The target is an endonuclease domain-containing protein from Microbacteriaceae.

Target sequence: MPGAGLAVRFQQVVAGHRVDALIGERLVVQLDGFAFHSTAADRTRDAAHDRELVARGYTVLRFTYSEVLHRWDVVERSIARAIAQGAHLAR

Starting nanobody (VHH), numbered sequentially along the chain: QVQLVESGGGLVQAGGSLRLSCAASGRTFDIFLAGWFRQAPGKEREFVAVVDWHKGTTDYAHSVKGRFTISRDNAKNTVYLQMNSLKPEDTAVYYCAVFDLSGRVGAYRYWGQGTQVTVSS

Backbone model:
Amino acid sequence: MPGAGLAVRFQQVVAGHRVDALIGERLVVQLDGFAFHSTAADRTRDAAHDRELVARGYTVLRFTYSEVLHRWDVVERSIARAIAQGAHLAR
Amino acid sequence: QVQLVESGGGLVQAGGSLRLSCAASGRTFDIFLAGWFRQAPGKEREFVAVVDWHKGTTDYAHSVKGRFTISRDNAKNTVYLQMNSLKPEDTAVYYCAVFDLSGRVGAYRYWGQGTQVTVSS
Repeated sequence: MPGAGLAVRFQQVVAGHRVDALIGERLVVQLDGFAFHSTAADRTRDAAHDRELVARGYTVLRFTYSEVLHRWDVVERSIARAIAQGAHLAR
Repeated sequence: QVQLVESGGGLVQAGGSLRLSCAASGRTFDIFLAGWFRQAPGKEREFVAVVDWHKGTTDYAHSVKGRFTISRDNAKNTVYLQMNSLKPEDTAVYYCAVFDLSGRVGAYRYWGQGTQVTVSS
């Protein structure tokens, strides 16, 4: 299939956790939600999930709400760099 | 390559309503977020509303909360902005934006051409 490494799947369950997007085989993109009530416990849980994904060989990029709305250049650059480095490809 | 076509703008009396539409074509199946921004003469473009394409969650600028509703139709690759209780200060060019996770270089943000909304007293 052409583009298998560039396929994007949204709301994918990866390692028992729902991720916002999976690009190719191994590049996970998480967007911190619009949640007004994000807590320190929520952030701790997210960090633990990200570390678990990394331990399993995924690359995880997590962006804040503010970055998405006001600094999309950061989002674009980060994802483009990861793809250029092959982070989305199977090992 | 994504093309965005906005429609639904126009002239309306204060207190009136308009519905904006933005149809996305091309490689739009990788849409992450879609939203609306606006720019009044002499001002910077400002955020109005955003929807998470897959979760359906939304957010709004404080100035439009309770009056504007963003929605999307995934099957039609179209995002809408229902604008109620319009005020003269809502007068602006409204731009659709799509935040896309595709392409050989990664994510990209696409803008529509803009549609004029004019609210008269």

All structures and outcomes here are computed predictions, untested by experiment.

## V50D

Binder V50, in CDR2, rests against target F34 and L69. With aspartate there, the variant is predicted to bind far worse than the start, and no reliable pose emerges. The likely cost is burying a charge against two nonpolar side chains.

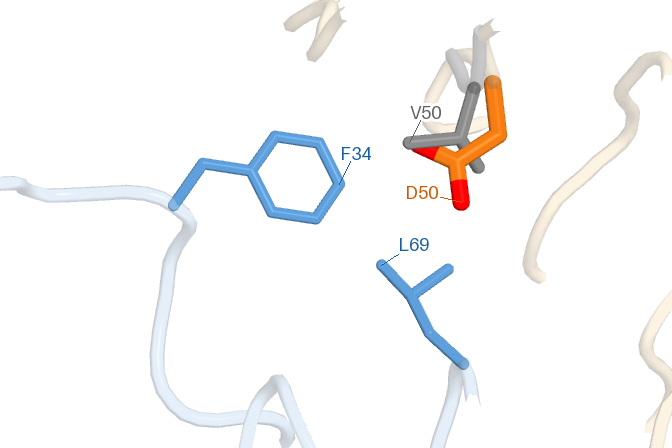
V50D laid onto the earlier pose beside target F34 and L69, with the old side chain gray, the new one orange and target residues blue. Dashes in these pictures mark polar contacts in a single prediction; the discussion ignores those that don't recur across predictions.

## Y108P

Proline replaces CDR3's Y108, which only grazes target W72 and E76. Computed binding goes down. P108 keeps those marginal contacts, but neighbouring binder A107 loses W72, suggesting that proline's constrained backbone distorts the loop.

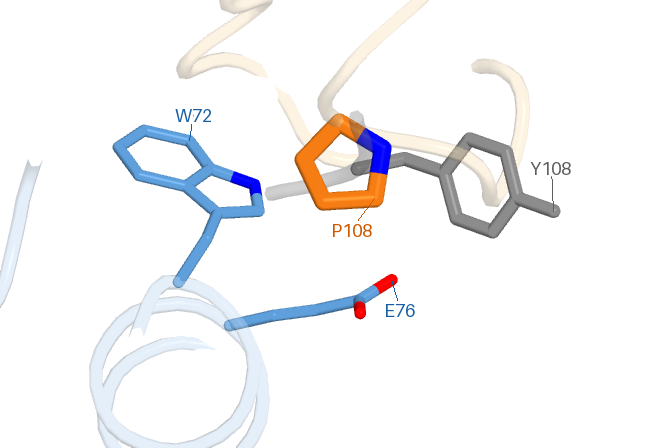
Y108P with target W72 and E76.

## G103A

G103 in CDR3, which has no stable target contact, becomes alanine. This variant is predicted to bind better and becomes the incumbent. A103 meets target loop residues L6 and A7, and binder D30 gains target F10. The added methyl probably supplies nonpolar contact and may also steady the loop.

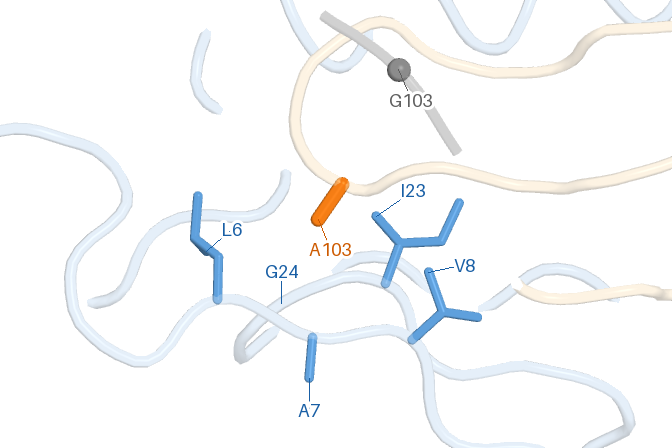
G103A with target L6, A7, V8, I23 and G24, the old binder laid onto the new pose.

## S102E

Glutamate replaces CDR3's S102, at the fringe of target V8, I23 and I83. The replacement is predicted to be tolerated without benefit, so serine stays. E102 only brushes V8 and I83, while binder R104 picks up target L6. This position seems exposed enough to accept a charge.

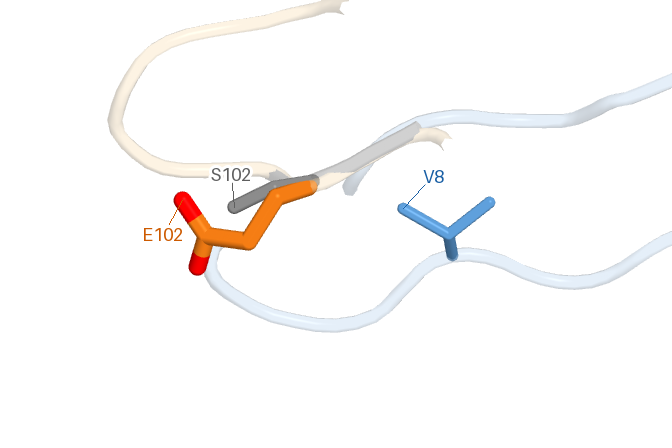
S102E beside target V8.

## L101G

CDR3's L101, lying against target V8 and F10, becomes glycine. The modelled interaction gets much weaker, and the variant cannot be placed reliably. Removing the side chain probably empties a hydrophobic contact and loosens CDR3.

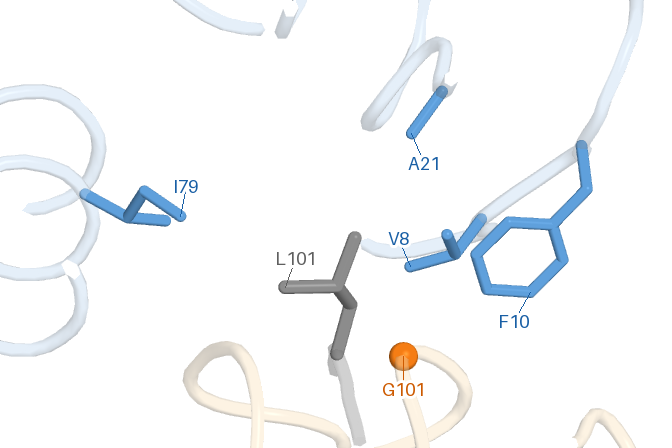
L101G with target V8, F10, A21 and I79.

## S102T and A103F

In CDR3, threonine replaces S102, which skims target V8, I23 and I83, and phenylalanine replaces A103, which contacts L6 and A7. Together they are predicted to impair binding. T102 has no lasting contact, F103 touches target G3 and L6, and binder D52 and T57 gain target F34. The ring may be too large for alanine's niche, but its effect cannot be separated from threonine's.

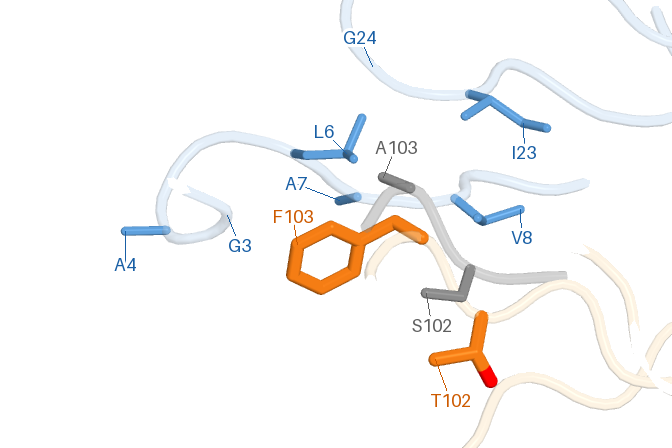
S102T and A103F with target G3, A4, L6, A7, V8, I23 and G24.

## D100V and Y108L

This variant puts valine at D100 and leucine at Y108, both in CDR3. Both old residues lightly touch target W72, and Y108 also grazes E76. Computed binding goes up, and the pair joins G103A in the incumbent.

V100 makes no steady contact and L108 only brushes W72. Elsewhere, binder F32 gains target W72, V50 gains Y65 and F99 gains V68, while binder F32 loses target D20, L101 loses F10 and A107 loses E76. The benefit looks indirect, perhaps a resettling against the target's helical surface, and neither replacement can be credited alone.

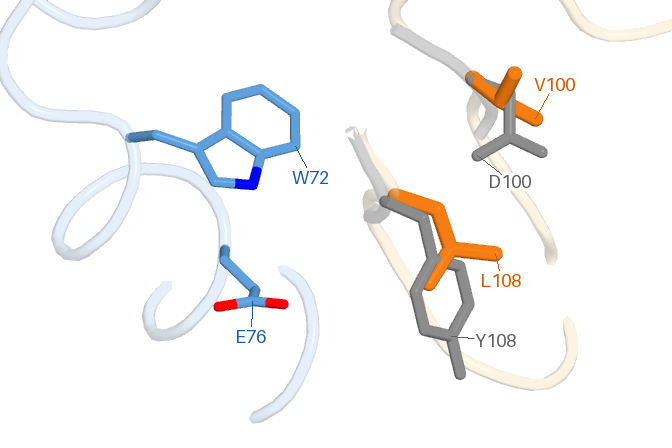
D100V and Y108L with target W72 and E76.

## A107Y

Tyrosine replaces CDR3's A107, which sits against target W72. The variant is predicted to bind far worse than the incumbent. Y107 reaches target V68, W72, V75 and E76 and hydrogen-bonds to the V68 backbone. However, among other shifts, binder F32 loses target W72, F99 loses V68 and L101 loses I23. The large ring seems to win its contacts by displacing better ones.

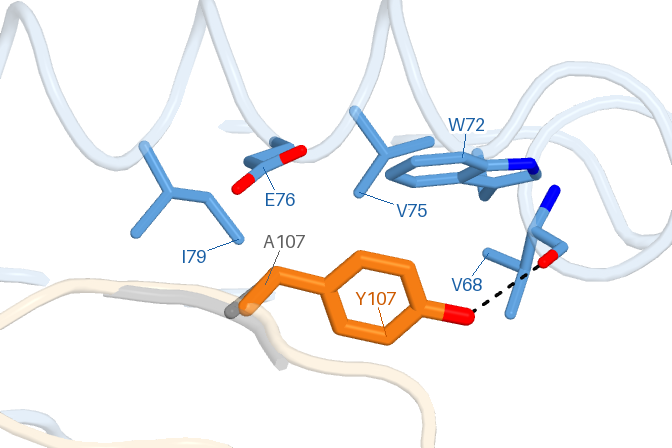
A107Y with target V68, W72, V75, E76 and I79.

## F32V

F32 in CDR1, spanning target F10, L31 and W72, becomes valine. The modelled interaction gets weaker. V32 keeps F10 and L31 but not W72, and binder L33 and F99 both lose target V68. Valine is probably too short to bridge this hydrophobic surface.

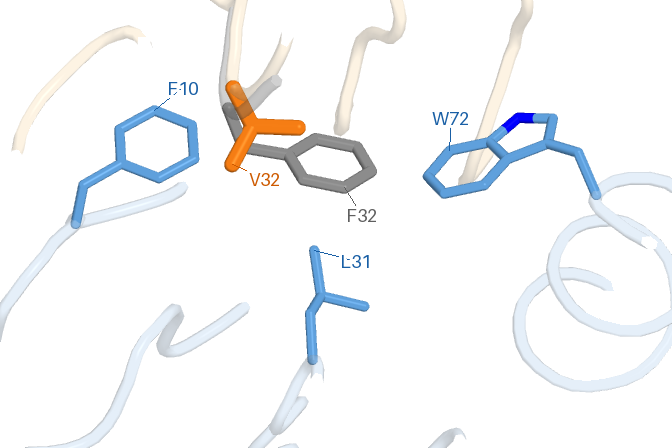
F32V with target F10, L31 and W72.

## T57I

CDR2's T57, in contact with target F34, becomes isoleucine. The replacement is predicted to be advantageous and enters the incumbent. I57 itself only grazes target Y65, but binder D30 gains target V8, F32 gains V68 and framework F47 gains H70, while binder V50 loses Y65. The local contact does not explain the gain, which may reflect a small shift in how the binder sits.

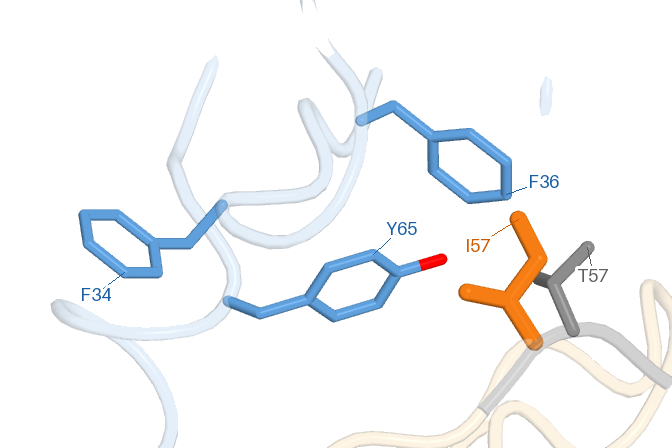
T57I with target F34, F36 and Y65.

## G106F

Phenylalanine replaces CDR3's G106, which lies just within reach of target helix residues I79 and I83. Computed binding goes down sharply. F106 settles against target A80 and I83, but binder D30 loses target V8, F47 loses H70, and K55 loses a hydrogen bond to Y65. The ring may prop the interface apart, or the loop may need glycine's flexibility.

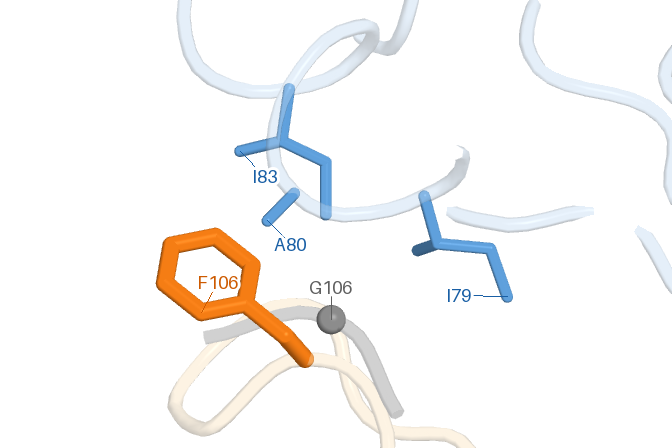
G106F with target I79, A80 and I83.

## F32N and F99P

Asparagine replaces CDR1's F32, which now contacts target F10, L31, V68 and W72, and proline replaces CDR3's F99, which covers V68, L69 and W72. The pair is predicted to be severely damaging. N32 merely brushes target Q11, P99 retains only W72, and binder D52 loses its hydrogen bond to target Y65. Removing both rings probably strips much of the hydrophobic core, though each replacement's share is unknown.

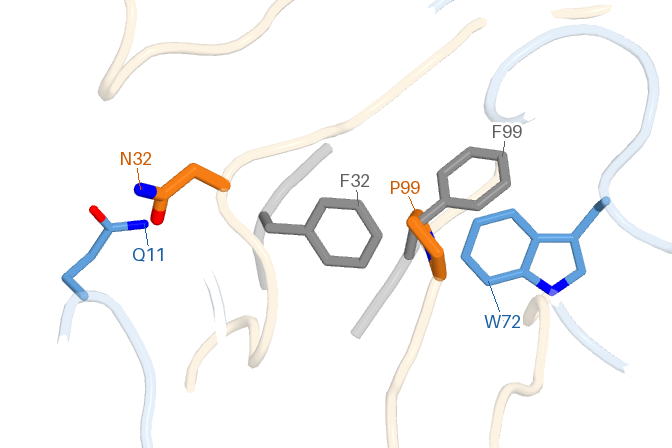
F32N and F99P with target Q11 and W72, the old binder laid onto the new pose.

## R109Y

CDR3's R109, lying against target W72, becomes tyrosine. This is predicted to impair binding greatly. Y109 touches W72 and E76, while binder F32 leaves target V68 and W72 for D20 and A21. Arginine's flexible, cationic side chain may suit the tryptophan ring better, with rigid tyrosine shifting the binder.

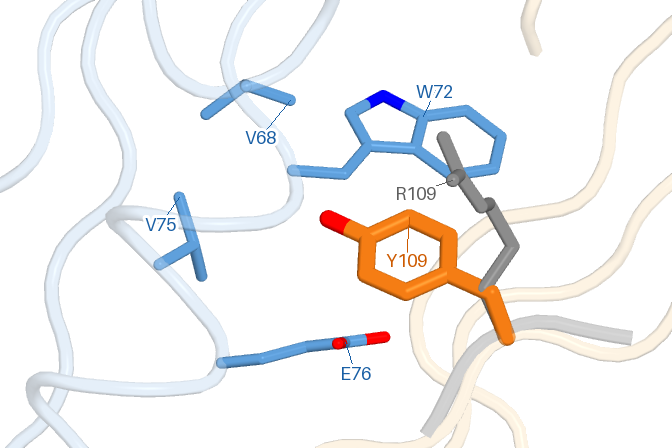
R109Y with target V68, W72, V75 and E76.

## F99L

Leucine replaces F99, the CDR3 ring resting on target V68, L69 and W72. The variant is predicted to bind worse. L99 contacts W72, V75 and E76 instead, binder F32 loses V68 and W72, and binder D52 approaches the like-charged target D20. Hydrophobicity alone appears insufficient here, and the ring's shape may keep the surfaces aligned.

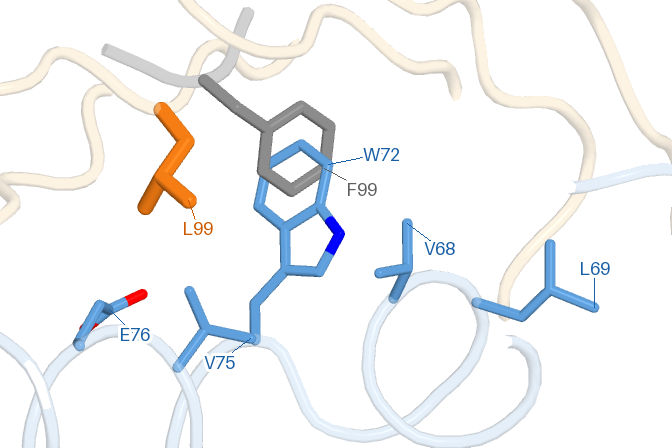
F99L with target V68, L69, W72, V75 and E76.

## F32M and K55L

Methionine replaces CDR1's F32, against target F10, L31, V68 and W72, and leucine replaces CDR2's K55. That lysine touches target Q11, forms a salt bridge with D20, and hydrogen-bonds to Y65 and the L31 backbone. The modelled interaction gets far weaker. M32 keeps the ring's partners except V68, whereas L55 keeps only Q11. Losing lysine's polar network is a plausible cause, but methionine may also contribute.

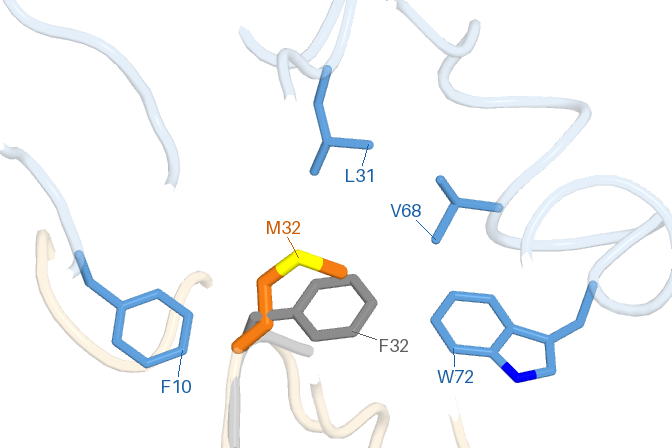
F32M with target F10, L31, V68 and W72.

## S102N

CDR3's S102, still skirting target V8, I23 and I83, becomes asparagine. Computed binding is essentially unchanged, and the incumbent keeps serine. Like glutamate, N102 only skims V8 and I83, which suggests that this side chain contributes little.

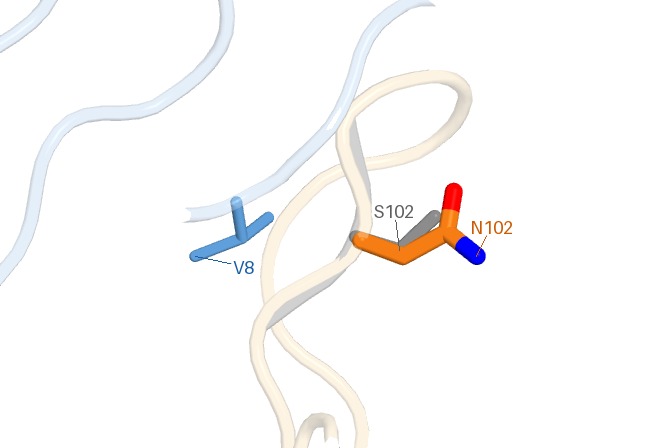
S102N beside target V8.

## D30V

Valine replaces CDR1's D30, which contacts target V8. The variant is predicted to bind much worse. V30 touches target F10 instead, binder F47 loses target H70, and binder K55 loses its hydrogen bond to target Y65. D30 has no salt bridge to lose, and the contacts do not readily explain so large a drop.

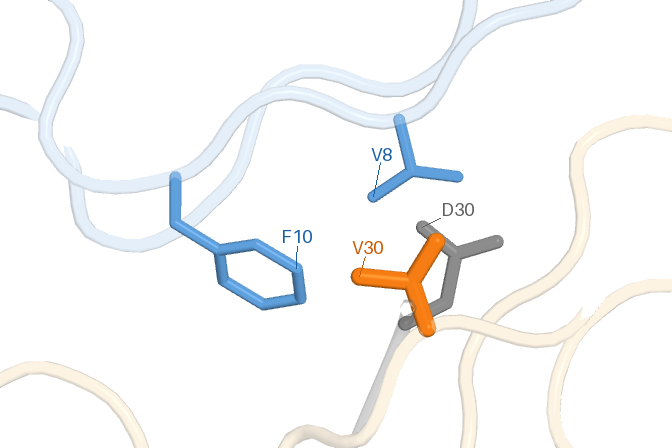
D30V with target V8 and F10.

## The resulting design

The best design overall carries T57I, D100V, G103A and Y108L, and is predicted to bind far better than the start.

Final sequence: QVQLVESGGGLVQAGGSLRLSCAASGRTFDIFLAGWFRQAPGKEREFVAVVDWHKGITDYAHSVKGRFTISRDNAKNTVYLQMNSLKPEDTAVYYCAVFVLSARVGALRYWGQGTQVTVSS

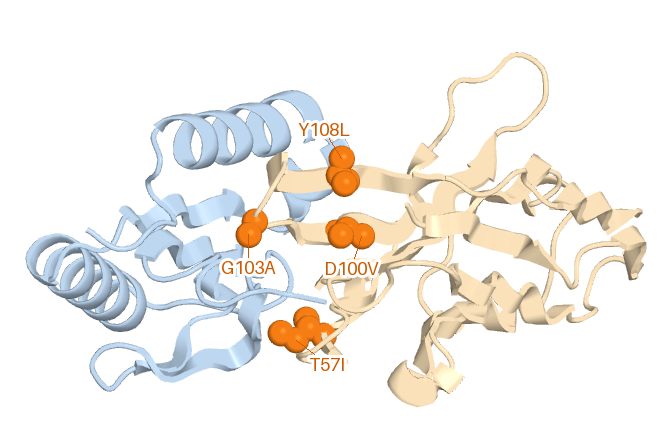
The final complex, with the target pale blue, the binder pale orange and side chains that differ from the start as orange spheres.

## What this target wants

The predictions favor a hydrophobic core that links the target's strands to its helical surface. Binder F32 bridges target F10 and L31 to V68 and W72, binder F99 covers V68, L69 and W72, and binder L101 meets V8, F10 and I23. Phenylalanine is preferred at 32 and 99, and a substantial nonpolar side chain at 101. Binder L33, F47 and V50 extend this surface across target Y65, V68, L69 and H70. Beside the core, binder K55 pairs with target D20 and joins binder D52 in hydrogen-bonding to Y65, although no variant isolates either residue's contribution.

Around the edges, the predictions favor alanine at binder 103, small residues at 106 and 107, aspartate at 30, isoleucine at 57, arginine at 109, and V100 with L108 as a pair. Position 102 accepts serine, glutamate or asparagine. They disfavor a negative charge at 50, proline at 108, smaller core side chains, and aromatic rings at 106, 107 or 109, where new local contacts come with the loss of established ones elsewhere.